Target, the CSON008397 protein from Culicoides: MRPNLTFLVFLGTILSSSAYDMARLNPVYESCKLNFPNIQTFPTIEQMTSINFETADPQIKCFIHCLSESTGEVDANGVLVTSGLLAMGWSDEGKVSSAVNECIGIKGIDKCDTSYQQYGCFMMKMM

Starting binder: ESVLEKLLRLVKKMASKKSPFPPFIFHFIFIYLSQNYPPEEAQEIMEKLEEAVEKAAESGDFSFD

Backbone model:
């Protein structure tokens, strides 16, 4: 099986704290989990291997919306915010702006689903 | 099996899929580690995972460890 090299390069870049500001995500995670005291069934690693990202648990989508809104990457309605994405380390401005424009028309069933679909679309374009 | 070995298997499976909806997997990995480990330990595991993924990408060889 040939691995998706573009995906591996992308994942390695994101996991590096110098490329995406993972340090800013820590306090956001702590704040967001206070708003989701019932998120006790977050996927285990085994469950993650089986995720259909299109049918993810709505509570997980809303938790991820809290994270991405709190970092400034999406707004309260789940819509991508170019300046917030740049502030978190996504580069470069031209590529980021183009990816946002391609994804910003997506509308989910609610703000959590909207952010999940738009941010997911954005990450695919940035790969 | 260690948590690092489980995460490498997860990454391998994600990299092999034909239906790549977005790479949200890094958010899920970060959240999982943050929920199950102290911040310093979670960071160490993330760094080791990053190193293994980078080696796989550089060599084109998907064998972790």
């Amino acid at each position: 099986m040939r691995p998706n090299l573009t995906f591996l390069v992308f994942l390695g870049t994101i996991l590096s704290s110098s490329a995406y500001d993972m340090a800013r995500l820590n306090p956001v995670y702590e704040s967001c989990k206070l708003n989701f005291p019932n998120i006790q069934t977050f996927p285990t690693i085994e469950q993650m291997t089986s995720i259909n990202f299109e049918t993810a648990d709505p509570q997980i989508k809303c938790f991820i919306h809290c994270l991405s809104e709190s970092t400034g990457e999406v707004d309260a309605n789940g819509v991508l915010v170019t300046s917030g994405l740049l502030a978190m380390g996504w580069s470069d401005e031209g590529k980021v702006s183009s990816a946002v424009n391609e994804c910003i028309g997506i509308k989910g069933i609610d703000k959590c689903d909207t952010s999940y679909q738009q941010y997911g679309c954005f990450m695919m374009k940035m790969m | 099996e260690s948590v690092l070995e489980k995460l490498l298997r997860l990454v391998k499976k994600m990299a092999s899929k034909k239906s790549p909806f977005p790479p949200f997997i890094f958010h899920f990995i970060f959240i999982y580690l943050s929920q199950n480990y102290p911040p310093e330990e979670a960071q160490e595991i993330m760094e080791k995972l990053e190193e293994a993924v980078e080696k796989a990408a550089e060599s084109g060889d998907f064998s972790f460890d």

All structures and binding effects here are computed, not measured, and may be mistaken.

## Mutant 1

Against the parent, F26Y+F28T+I31L+Q35E loses heavily on predicted affinity. All four swaps lie in binder helix 2, and the mutant has no reliable placement. The parent's F28 sits among target F42, M48, I51, F53 and I64. Threonine probably underfills that greasy pocket, though no swap is isolated.

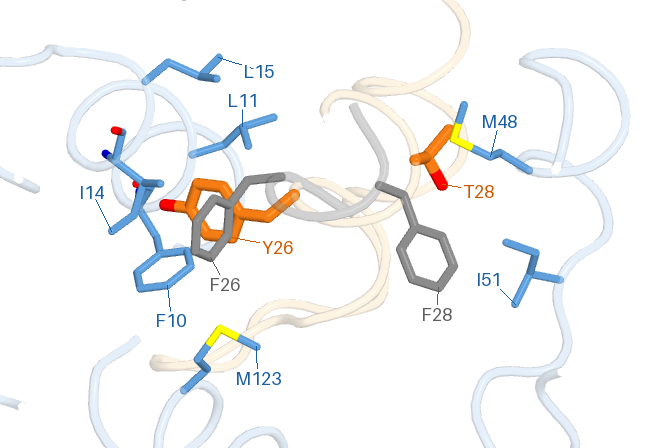
F26Y and F28T on the parent's pose near target L15, M48 and M123, with old side chains gray, new ones orange and target residues blue. These views use one predicted model apiece and draw its polar contacts as dashes; a bond that most other predictions lack is treated as absent in the text.

## Mutant 2

Our model estimates that A15R+F21M+Y32F+E50T diminishes binding. The docking becomes uncertain. Binder A15, in helix 1, lies against target F7 and L8, where a long, charged arginine may fit poorly, but the other swaps could also contribute.

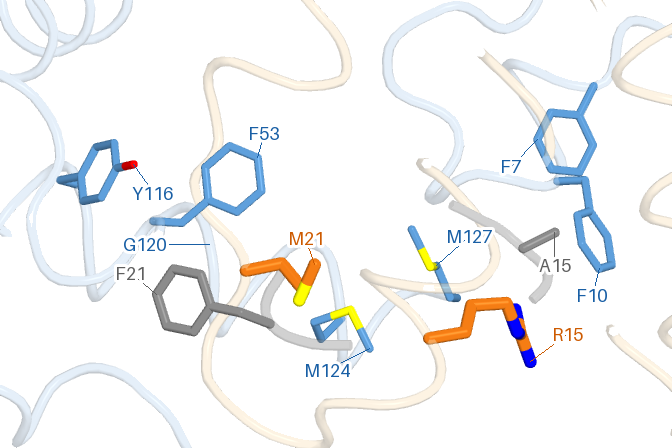
F21M and A15R near target F7, F53 and M124.

## Mutant 3

For predicted binding, F26E is strongly detrimental. The parent's ring rests against target I14, Y20 and M123, while the mutant finds no dependable pose. Burying a carboxylate among these largely nonpolar neighbors is the likely cost.

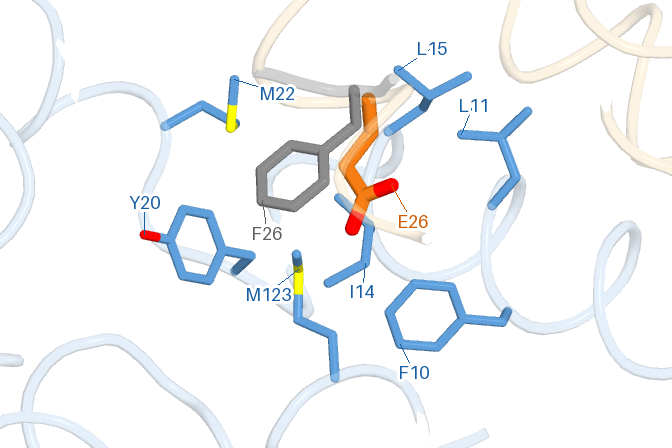
F26E on the parent's pose, with target I14, Y20 and M123.

## Mutant 4

Predicted affinity following F21L turns out essentially unchanged, so the parent stays. Binder F21, at the start of helix 2, only grazes target E54 and M124, and leucine grazes just M124. Binder F26 picks up target M22 without evident benefit. The ring at 21 seems dispensable.

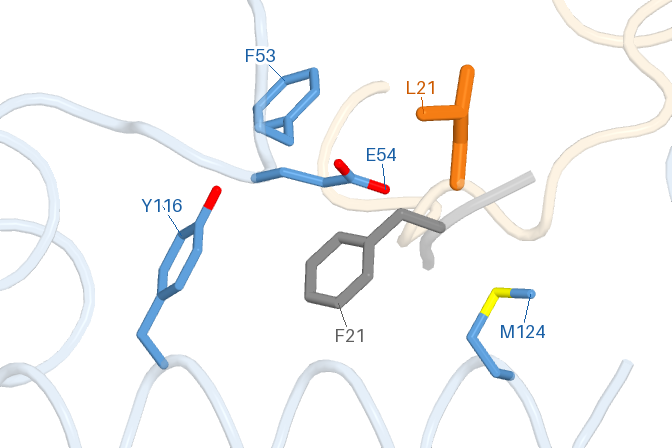
F21L beside target F53, E54, Y116 and M124.

## Mutant 5

A15G+S16V+Q35A+E50K yields a looser predicted binder, with no trustworthy pose. Glycine removes the methyl that meets target F7 and L8, and alanine shortens the side chain reaching target Y29. Binder S16 has no steady contact to lose. The loss cannot be assigned to one swap.

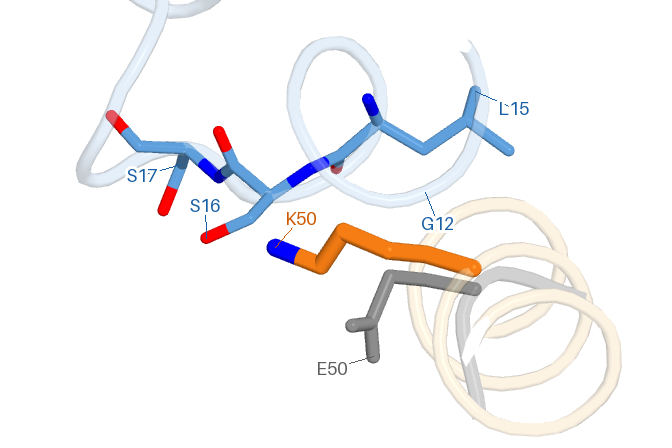
E50K on the parent's pose, near target G12, L15 and S16.

## Mutant 6

V3A+A15E+I25M+E50Q falls far behind the parent on predicted affinity, and its placement is unresolved. Glutamate at binder position 15 would bring charge against target F7 and L8. Methionine also replaces the branched I25 lodged among target F7, M48 and F53. Either could disturb the hydrophobic fit.

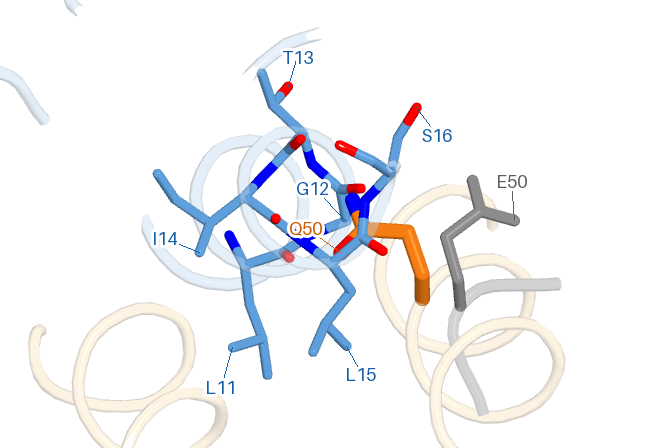
E50Q on the parent's pose, near target G12, L15 and S16.

## Mutant 7

Our model estimates that P22W+H27I+I31F+V53I sharply weakens binding. No convincing complex emerges. Binder P22 lies close against target G120, and binder I31 fits between target Y29, F42 and L67. Larger rings at these sites may cause crowding, though neither is tested alone.

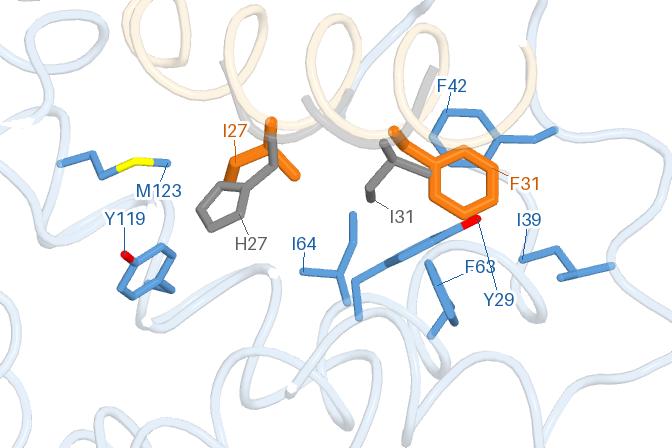
H27I and I31F on the parent's pose, among target Y29, F42 and Y119.

## Mutant 8

As far as modelled binding goes, Y32R is very harmful. The parent's tyrosine, in helix 2, covers target I45 and M48, and the mutant cannot be placed with confidence. A flexible, charged arginine is probably a poor substitute for a broad ring on this nonpolar patch.

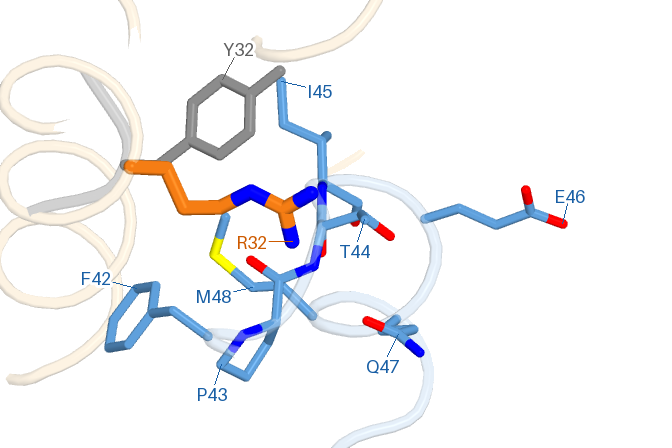
Y32R on the parent's pose, beside target I45 and M48.

## Mutant 9

Predicted affinity after V11E+Y32H+L49I+A56T comes out much lower, with no settled binding mode. Binder V11 touches target L11, so glutamate puts charge into a hydrophobic contact. Histidine also offers target I45 and M48 a smaller, more polar ring. Both are plausible causes.

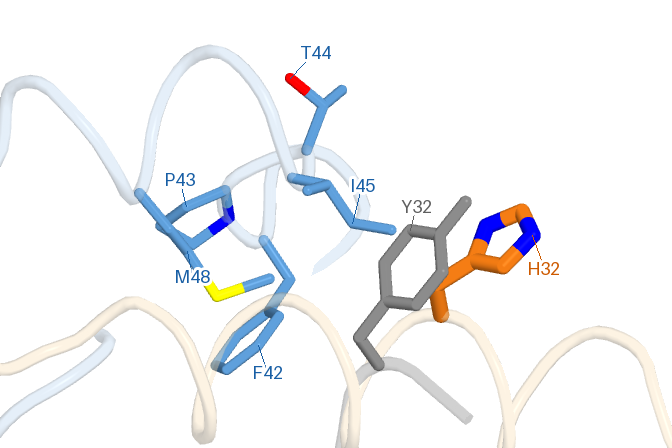
Y32H on the parent's pose, near target F42, I45 and M48.

## Mutant 10

S34M yields a much tighter predicted binder and becomes the parent. Serine, late in helix 2, hardly reaches target N26, whereas methionine lies against both N26 and Y29. Its long, pliable side chain appears to cover surface that serine leaves open.

Contacts also shift elsewhere. Binder F26 gains target L15, M22 and L25, while binder F24, I25 and F30 lose target F53, M48 and M22, respectively. Some of the benefit may come from this resettling.

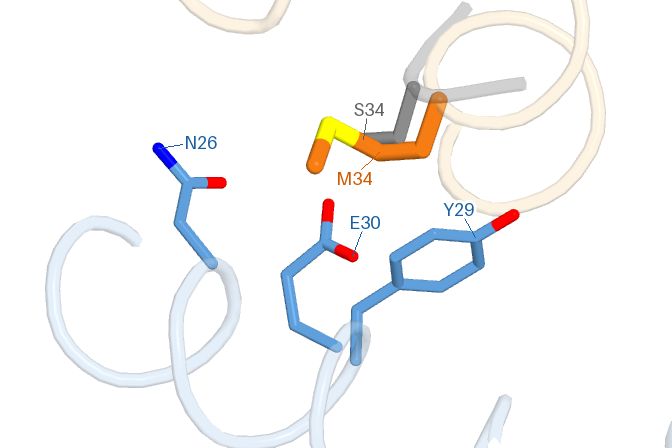
S34M beside target N26, Y29 and E30.

## Mutant 11

Against the new parent, F21L+P22A+F28Y+E50M wins on predicted affinity, and all four swaps carry forward. Binder L21 now meets target F53, Y116 and G120 as well as E54. Binder A22 keeps target F7 and adds F53, while binder Y28 retains the phenylalanine's partners. In helix 3, M50 trades target L15 for L11 and keeps target S16, giving a hydrophobic stretch an uncharged neighbor.

The binder's loop also gains hydrogen bonds, from K17 to the target I51 backbone and from S19 to target E54, although a salt bridge between binder K6 and target E46 disappears. F21L alone was neutral earlier, and this combination cannot apportion the gain.

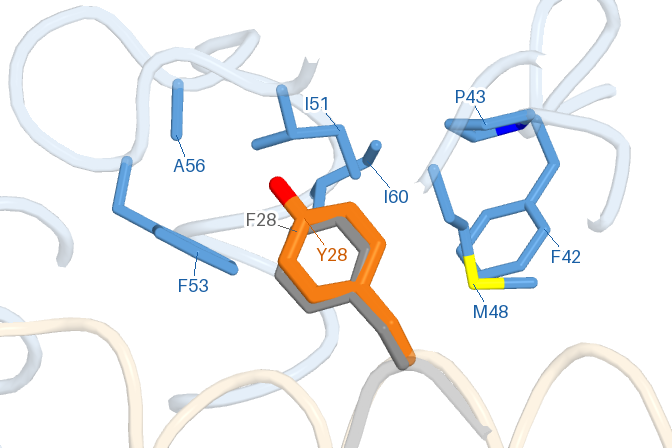
F28Y among target F42, P43, M48, I51, F53 and I60.

## Mutant 12

Our model estimates that L7S+V11M+F24L+Y28Q greatly reduces binding, leaving the pose in doubt. The parent's F24 is surrounded by target F53, I64, Y116, Y119, G120 and M123. Removing both that ring and binder Y28 probably hollows out the interface, while serine strips hydrophobic cover from target I45.

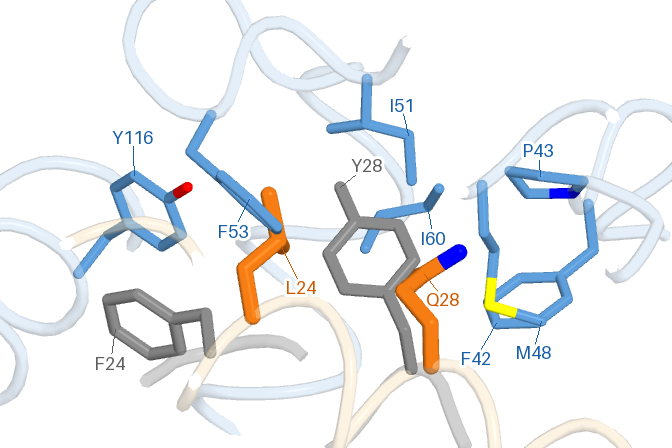
Y28Q and F24L on the parent's pose, near target F42, F53 and Y116.

## Mutant 13

For predicted binding, P20I+F30V+M34Y+Q43T is severely detrimental. The complex is too uncertain to show new contacts. Valine shrinks the side chain facing target L25, Y29 and L67, tyrosine replaces the helpful binder M34, and threonine may be too short to keep binder Q43's hydrogen bond to target N26. Their separate effects are unknown.

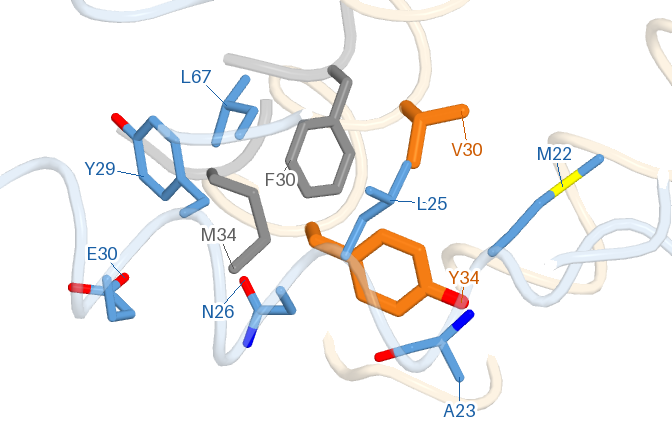
F30V and M34Y near target L25, N26, Y29 and L67.

## Mutant 14

Affinity following Y28A is predicted to be far lower, and no firm pose remains. The parent's ring fills a pocket formed by target F42, P43, M48, I51, F53 and I60. A methyl would leave most of it empty, so this lone swap supports a need for bulk here.

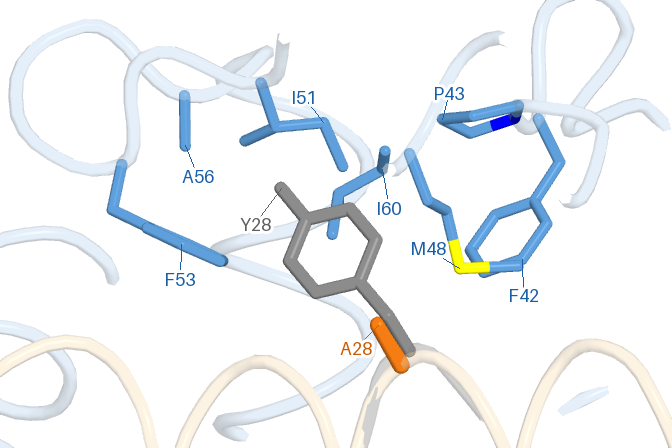
Y28A on the parent's pose, among target F42, M48, I51 and F53.

## Mutant 15

K6V+P20L+Y28K+E47L yields a far looser predicted binder without a credible docking. Lysine would put charge into the pocket around target F42 and F53. The other swaps confound the result, but it fits the losses seen whenever binder position 28 gives up its aromatic ring.

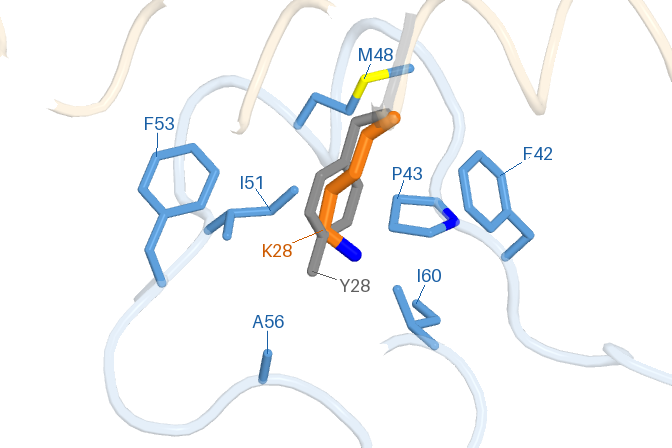
Y28K on the parent's pose, among target F42, M48, I51 and F53.

## Mutant 16

Against the parent, H27F loses by a wide margin on predicted affinity. Histidine, in mid helix 2, contacts target I64, Y119 and M123. Phenylalanine keeps I64 but otherwise meets target M48 and T49 as the binder shifts. In helix 1, binder L7 and L10 lose target I45, and binder V11 loses target L11. The larger, nonpolar ring may not fit the histidine's site.

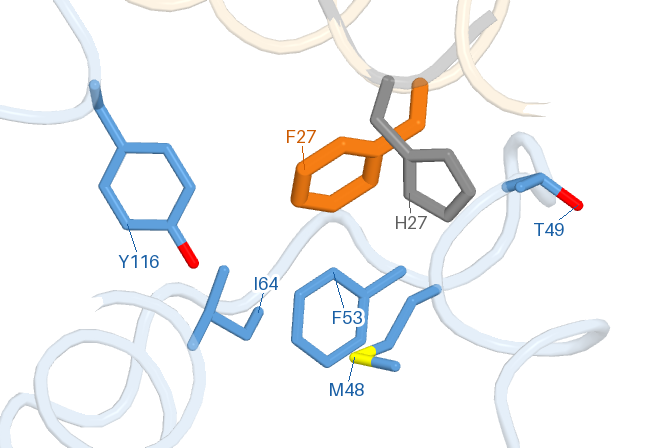
H27F with the parent laid onto the new pose, near target M48, T49 and I64.

## Mutant 17

Our model estimates that M50E diminishes binding. Methionine lies against target L11 and S16, but the restored glutamate only brushes target F7 in a different binding arrangement. This reversal suggests that M50 contributes to the gain in mutant 11, perhaps by suiting the nonpolar surface better.

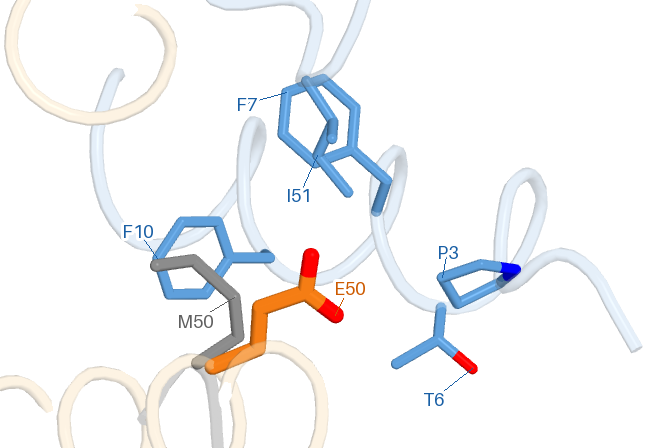
M50E with the parent laid onto the new pose, near target P3, F7 and F10.

## What the predictions favor

The best design is mutant 11, carrying F21L+P22A+F28Y+S34M+E50M. It has a confidently modelled interface and is predicted to bind far better than the start.

Final binder: ESVLEKLLRLVKKMASKKSPLAPFIFHYIFIYLMQNYPPEEAQEIMEKLMEAVEKAAESGDFSFD

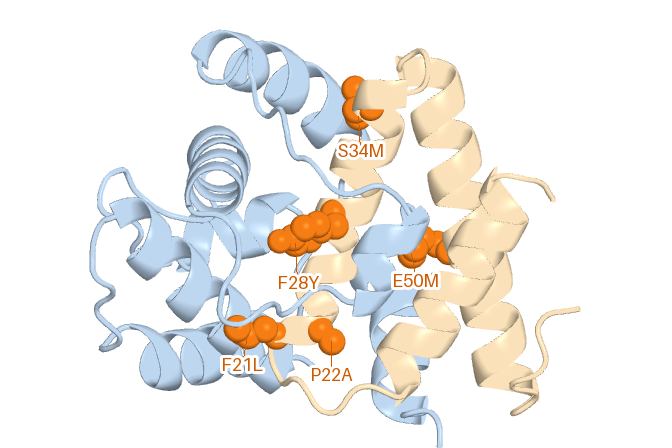
The whole final complex, with the target pale blue, the binder pale orange and side chains that differ from the start as orange spheres.

The predictions favor a largely hydrophobic interface centered on binder helix 2. Position 28 wants phenylalanine or tyrosine for the pocket around target F42, M48 and F53. Binder F26 and Y32 supply rings to nonpolar patches, and position 27 prefers histidine to phenylalanine. Binder F24, F30 and I31 also make extensive contacts, though they are changed only in combinations.

Beyond that core, methionine is favored at binder position 34, against target N26 and Y29, and at 50, against target L11 and S16. Helix 1 adds aliphatic side chains facing target I45 and L11, with a small alanine at 15, and the following loop adds hydrogen bonds. The changes to avoid are charge at binder positions 26, 32 and 50, loss of the ring at 28, and the bulkier phenylalanine at 27.